The target was the ribosomal silencing factor RsfS from Cystobacterineae.

Target sequence: MGPAENPAAKALAHRIGNLLVDKKAQDVVILDVRGMTSYADYFVIASAETDRQVSAMAENVQVQLKTGDEPMRPIGTEGFETGQWVLLDYGEVVAHLFLTDLRAHYDLEGLWADASREKLA

Starting nanobody, numbered sequentially like the target: QVQLQESGGGLVQAGGSLRLSCAASGITISGAVLAWYRQTPGKQRERIAIIIFGGMKLYVDSVKGRFTISRDDAKNTMYLQMNSLIPEDTAVYYCNLDLPIDGTVVEFWGRGTQVTVSS

Predicted complex (target, then binder):
């Protein structure tokens, strides 16, 4: 018996991922962590070479999700001050946006190695 | 056998402070994702504070600036410092631990402690 379906969260994860691809984020990946952690159903993980690029792509995600007929706001954000690891918390979907070296160091993908993985770019 | 035991709840006047503790036994908290949740009757349990990998702390807006999550790995305990309490903070508070083991993450929950903030 697999974990419960959550098509709204899956759609949000893809929307965030596509916005990151549009801003030229590196190695944009969606991890399906349903049933594997308490705090999210999906992680969206991406990186960029500079802190300015990390902050800019994080800002674009927030702007684009606030725009339109059904605006969405994160329930929390962290890391904008440094741009080294920016976290956008949309509840069931959490985006992790890293400087490239920090992504390799923390290796969130290795920690959830059993999660289904989808690479967007 | 893994157990998480919350303590430090109780009745407090608005504007007051409480410190919640969550002591772990049967497991070390080192390397874990640590969180506090709360639940009011008739509502879903909500995540209010979390320490994720690398030590980044995240708070929901309703508690940011008033609550502080922390950990003491030597005592195998996490904490929630709650300042400037308001009646809307009244809830059962739960500690939560997600521990990576061999490419998966195993979750653990405490039994909860009541916090009541009187006006």
């Amino acid at each position: 018996m697999g974990p419960a379906e959550n098509p709204a969260a899956k759609a949000l994860a893809h929307r965030i991922g596509n916005l990151l691809v549009d801003k030229k984020a590196q190695d944009v990946v969606i991890l399906d962590v349903r049933g594997m952690t308490s705090y999210a159903d999906y992680f969206v993980i991406a990186s960029a070479e500079t802190d300015r690029q990390v902050s800019a792509m994080a800002e674009n995600v927030q702007v684009q999700l606030k725009t339109g007929d059904e605006p969405m706001r994160p329930i929390g954000t962290e890391g904008f001050e440094t741009g080294q690891w920016v976290l956008l918390d949309y509840g069931e979907v959490v985006a992790h946006l890293f400087l490239t070296d920090l992504r390799a160091h923390y290796d969130l993908e290795g920690l959830w190695a059993d999660a289904s993985r989808e690479k967007l770019a | 056998q893994v157990q998480l035991q919350e303590s430090g709840g109780g009745l407090v006047q608005a504007g007051g402070s409480l410190r919640l503790s969550c002591a772990a036994s049967g497991i070390t908290i080192s390397g874990a994702v640590l969180a506090w949740y709360r639940q009011t009757p008739g509502k879903q349990r909500e995540r209010i504070a979390i320490i994720i990998f690398g030590g980044m702390k995240l708070y929901v807006d309703s508690v940011k600036g008033r609550f502080t999550i922390s950990r003491d790995d030597a005592k195998n305990t996490m904490y929630l410092q709650m300042n400037s309490l308001i009646p809307e903070d009244t809830a059962v508070y739960y500690c939560n631990l997600d521990l990576p083991i061999d490419g998966t993450v195993v979750e653990f929950w405490g039994r909860g402690t009541q916090v009541t903030v009187s006006s």

All structures and effects came from comparing computed models, and none was measured.

## Variant 1: p.Thr104Ile

In the binder's CDR3, Thr104 rested against target Asp114. With isoleucine there, the variant was predicted to match the starting design, which remained the current lead. Ile104 kept no steady contact, suggesting that the original one contributed little.

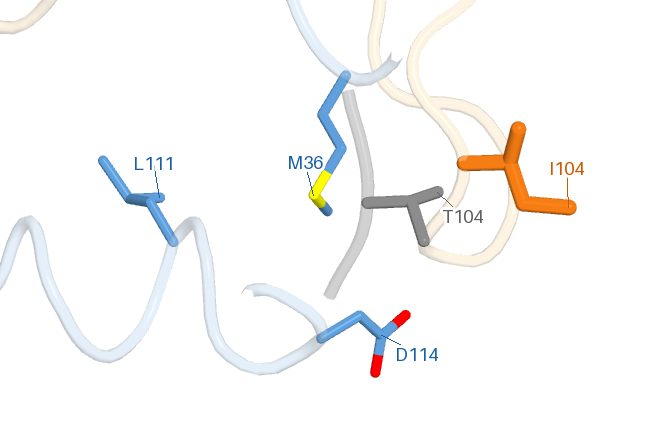
The p.Thr104Ile substitution near Met36, Leu111 and Asp114, with the old side chain gray, the new one orange and target residues blue. The close-ups each come from a single predicted structure, whose polar contacts are dashed; the description keeps to bonds found in a majority of the models.

## Variant 2: p.Phe53Tyr

Phe53, in CDR2, lay against target Leu111 and Trp112. Relative to the current lead, the tyrosine variant was expected to bind about equally well and was not kept. The ring retained both partners, so the added hydroxyl seemed merely tolerated.

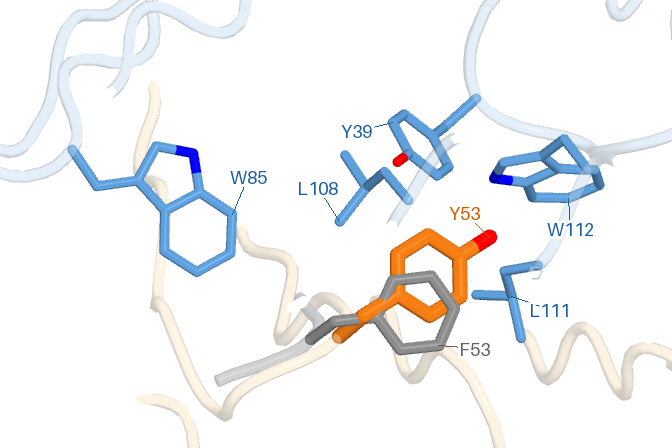
The p.Phe53Tyr substitution with target Tyr39, Trp85, Leu108, Leu111 and Trp112.

## Variant 3: p.Leu58Lys

Leu58, in CDR2, covered target strand residues Gly76, Thr77, Glu78, Leu87 and Asp89. When assessed, the lysine variant fell far below the current lead in predicted binding. No reliable complex emerged. Despite the nearby acids, a long, charged side chain may have been hard to bury beside Leu87.

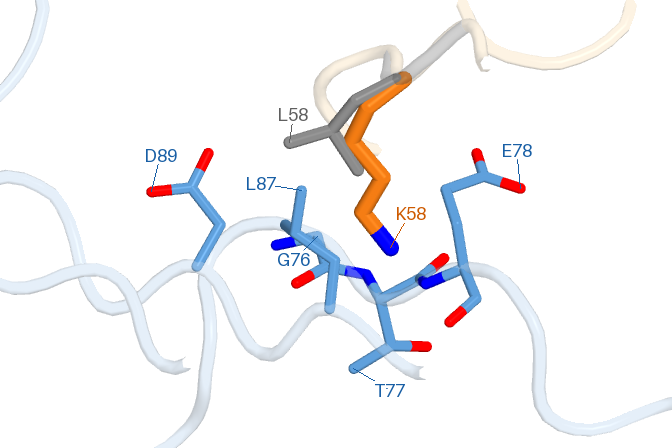
The p.Leu58Lys variant laid onto the earlier pose, with target Gly76, Thr77, Glu78, Leu87 and Asp89.

## Variant 4: p.Leu58Asn

Asparagine next replaced the same leucine over the target's strands. The current lead remained by far the better predicted binder. The variant's placement was again uncertain, suggesting that even an uncharged polar group suited this site poorly.

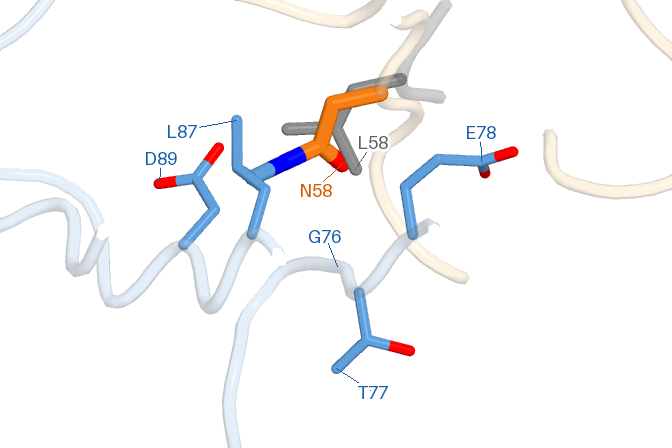
The p.Leu58Asn substitution with target Gly76, Thr77, Glu78, Leu87 and Asp89.

## Variant 5: p.Asn96Ser

Asn96, in CDR3, formed a hydrogen bond with target Ser38. Predicted binding was about the same with serine, and the current lead stood. Ser96 only grazed Ser38, while binder Glu107 came against it. The hydrogen bond appeared dispensable.

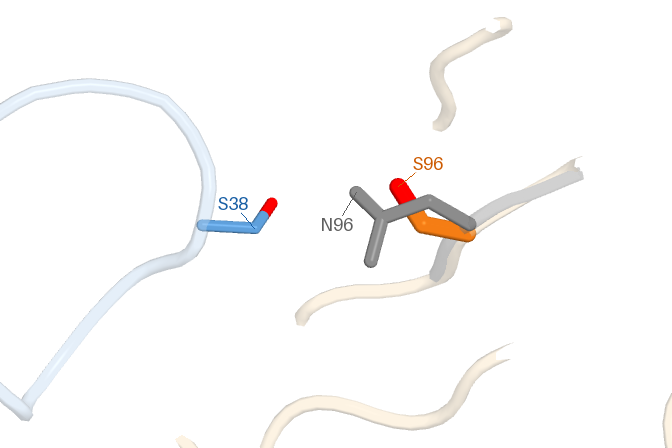
The p.Asn96Ser substitution beside target Ser38.

## Variant 6: p.Ile52Asn

Ile52, in CDR2, sat on target Trp85 and Leu87. The asparagine variant greatly underperformed the current lead in the predictions. It found no dependable pose, probably because a polar amide was a poor partner for this hydrophobic patch.

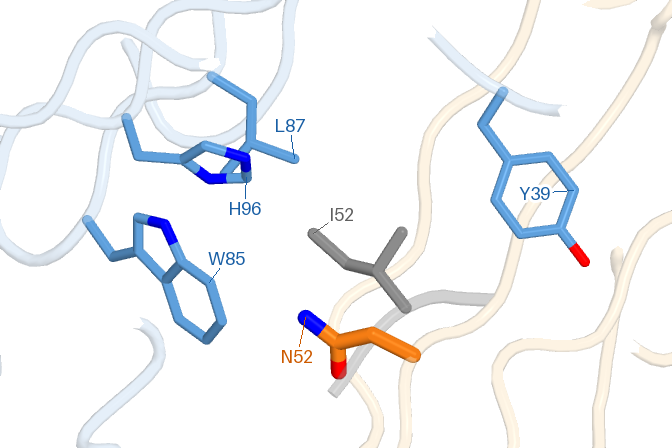
The p.Ile52Asn substitution with target Tyr39, Trp85, Leu87 and His96.

## Variant 7: p.Thr104Arg

Thr104, the CDR3 neighbor of target Asp114, was changed to arginine. The variant was predicted to equal the current lead and was set aside. Arg104 formed a salt bridge with Asp114, but such pairs often gain little when water competes for both charges.

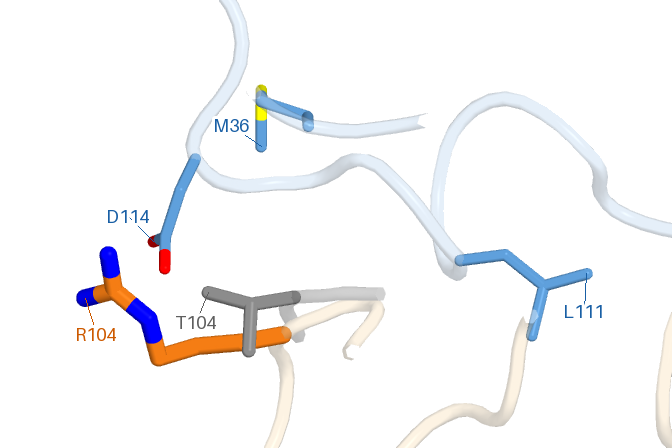
The p.Thr104Arg substitution near target Met36, Leu111 and Asp114.

## Variant 8: p.Lys57Pro

Lys57, in CDR2, only brushed target Glu78. With proline, expected binding was far weaker than the current lead's. The complex could not be modelled with confidence. So faint a contact hardly explained this, but proline lacks a backbone NH and may have distorted the strand carrying binder Met56 and Leu58.

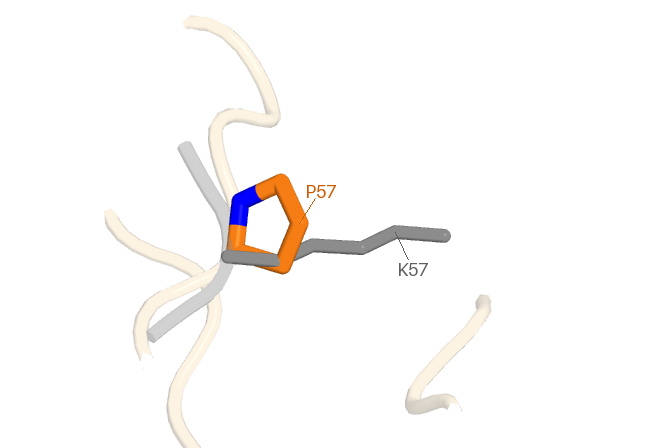
The p.Lys57Pro substitution, with no target residue close enough to draw.

## Variant 9: p.Leu58Ala

Leu58, spanning target Gly76 to Glu78, Leu87 and Asp89, was shortened to alanine. The variant far outperformed the current lead in predicted binding and replaced it. Ala58 touched only Glu78 and Leu87. Leucine had perhaps crowded the site, whereas a methyl group let the surfaces settle together without the polarity of lysine or asparagine.

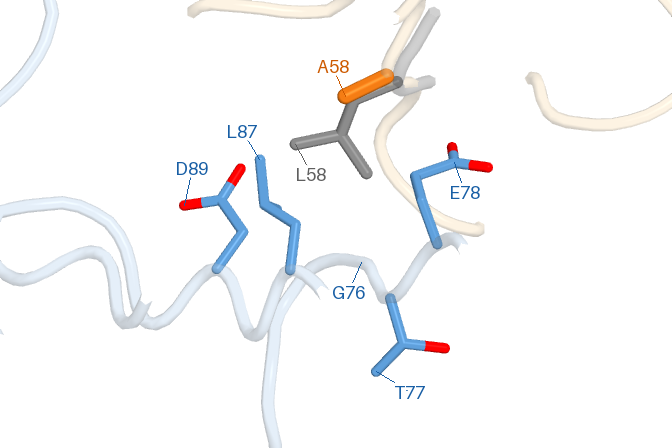
The p.Leu58Ala substitution with target Gly76, Thr77, Glu78, Leu87 and Asp89.

## Variant 10: p.Tyr59Lys

Tyr59, in CDR2, made a backbone hydrogen bond to target Glu78. Lysine left the current lead much the stronger predicted binder, and yielded no trustworthy pose. Since lysine could supply the same backbone atoms, the ring may have been needed to brace this part of the nanobody.

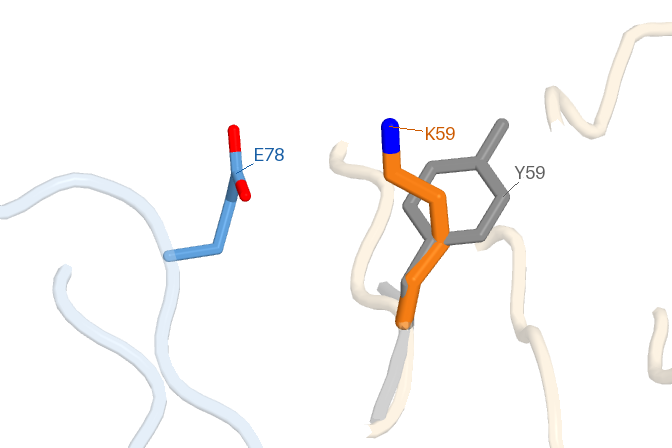
The p.Tyr59Lys substitution beside target Glu78.

## Variant 11: p.Gly54Asn

Gly54, in CDR2, lightly touched target Trp85 and Tyr106. Relative to the current lead, the asparagine variant was expected to bind far worse. Its docking was uncertain, possibly because the new side chain crowded those aromatic rings.

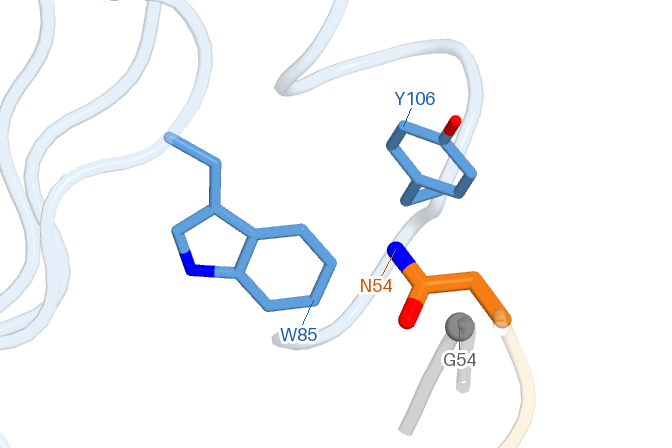
The p.Gly54Asn substitution near target Trp85 and Tyr106.

## Variant 12: p.Gly54Ser

The smaller serine then replaced that glycine beside target Trp85 and Tyr106. It too fell far short of the current lead in the predictions, with no convincing complex. The turn probably had no room for a side chain, or required backbone angles that favor glycine.

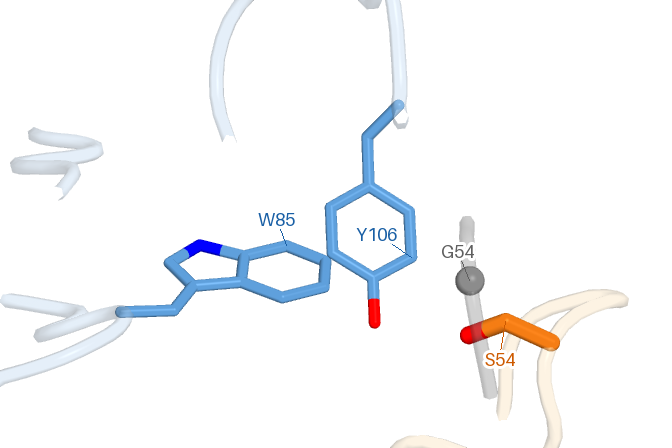
The p.Gly54Ser variant laid onto the earlier pose, with target Trp85 and Tyr106.

## Variant 13: p.Val105Arg

Val105, in CDR3, contacted target Met36 and Trp112. With arginine, the variant was predicted to surpass the current lead and took its place. Arg105 kept Trp112 but not Met36. Binder Glu107 gained a hydrogen bond to the backbone of target Ser38, which binder Trp109 now also touched. Meanwhile, binder Val33, Phe53 and Asn96 lost contacts with target Tyr39, Trp112 and Ser38, respectively. The benefit may have come from this wider resettling.

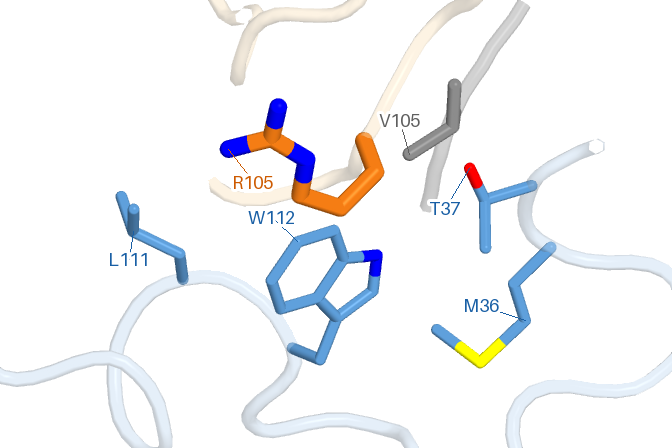
The p.Val105Arg substitution with target Met36, Thr37, Leu111 and Trp112.

## Variant 14: p.Ala58Val

Ala58 nestled against target Glu78 and Leu87. Predicted binding was weaker with valine, so the current lead kept alanine. Val58 touched the same residues, suggesting that its branching added bulk where space was short.

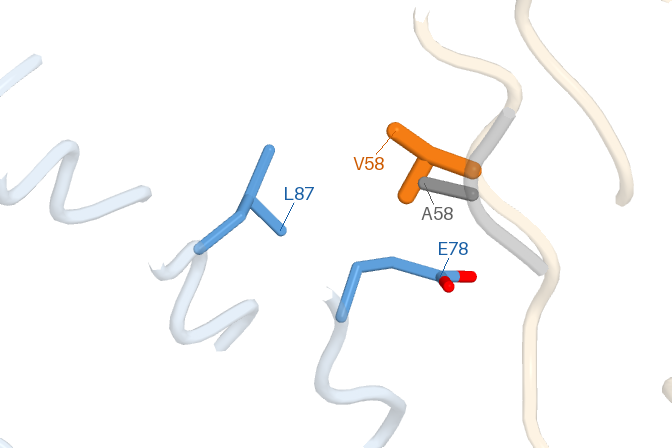
The p.Ala58Val substitution beside target Glu78 and Leu87.

## Variant 15: p.Gly55Val

Gly55, in CDR2, had no steady contact with the target. The valine variant outperformed the current lead in predicted binding and was carried forward. Val55 reached Tyr106 on a target helix, probably adding useful hydrophobic contact. Unlike its neighbor at 54, this position accommodated a side chain.

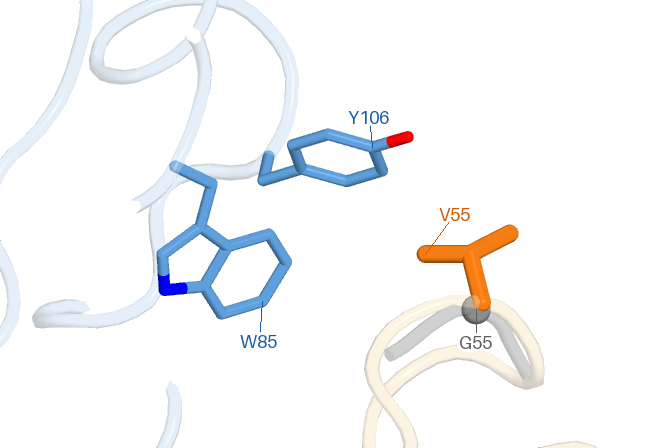
The p.Gly55Val substitution near target Trp85 and Tyr106.

## Variant 16: p.Ile50Val

Ile50, in CDR2, leaned on target Tyr39. The valine variant was predicted to match the current lead and was not adopted. Val50 still met the ring, so isoleucine's extra carbon appeared unnecessary.

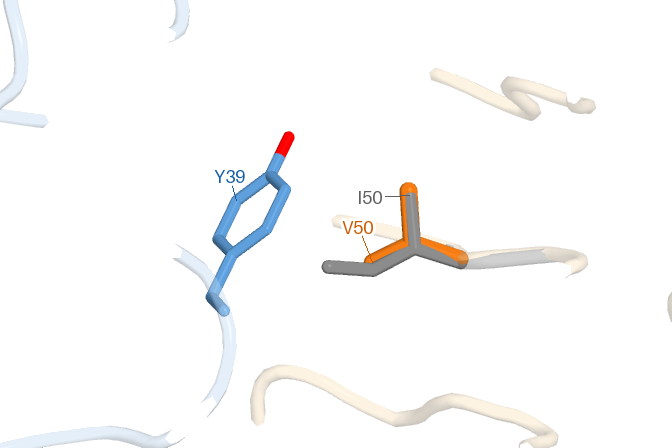
The p.Ile50Val substitution beside target Tyr39.

## Variant 17: p.Arg105Ala

Arg105 now lay against target Leu111 and Trp112 and hydrogen-bonded to the Leu111 backbone. With alanine, expected binding was about the same, and the current lead stood. Ala105 kept only Trp112, while binder Pro100 picked up Leu111 and binder Phe53 lost target Trp85. The earlier gain may therefore have owed more to removing valine than to arginine's charge or reach.

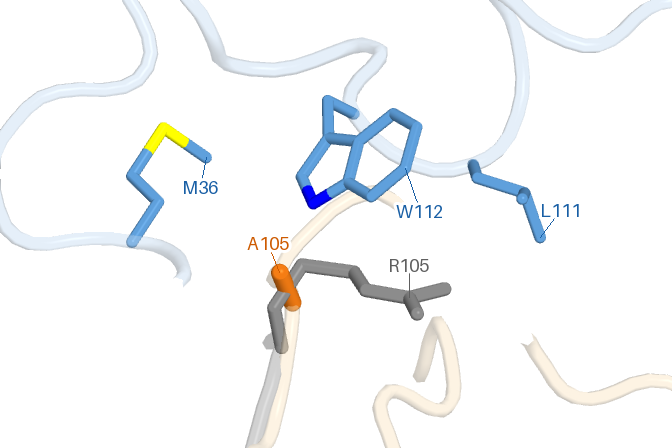
The p.Arg105Ala substitution with target Met36, Leu111 and Trp112.

## What the predictions favored

The best design carried p.Gly55Val/p.Leu58Ala/p.Val105Arg. It had a confidently modelled interface and was predicted to bind far better than the starting nanobody.

Final sequence: QVQLQESGGGLVQAGGSLRLSCAASGITISGAVLAWYRQTPGKQRERIAIIIFGVMKAYVDSVKGRFTISRDDAKNTMYLQMNSLIPEDTAVYYCNLDLPIDGTRVEFWGRGTQVTVSS

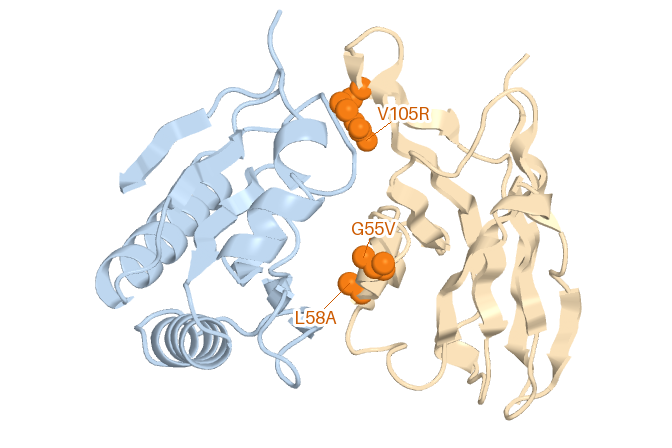
The final complex, with the target pale blue, the binder pale orange and the substituted side chains as orange spheres.

Against this target, the predictions favored a close-fitting, largely nonpolar CDR2. Binder Ile52 and Met56 covered target Trp85, and Phe53 reached Trp85, Tyr106, Leu108 and Leu111. Position 58 did best with a small nonpolar residue against target Glu78 and Leu87, and position 55 with valine against Tyr106. Either phenylalanine or tyrosine served at 53, and either isoleucine or valine at 50, facing target Tyr39.

Polar contacts surrounded this core. Binder Arg47 paired with target Asp89 and Lys64 with Glu78, while Tyr37, Asp98 and Glu107 hydrogen-bonded to the target's Thr37–Ser38 loop, although none of these binder residues was varied. CDR3 was more permissive where tested: substitutions at 96 and 104 changed little, and arginine and alanine served about equally at 105, beside target Trp112.

The predictions argued against polar residues at binder positions 52 and 58, extra bulk at 58, proline at 57, and replacing Gly54 or Tyr59.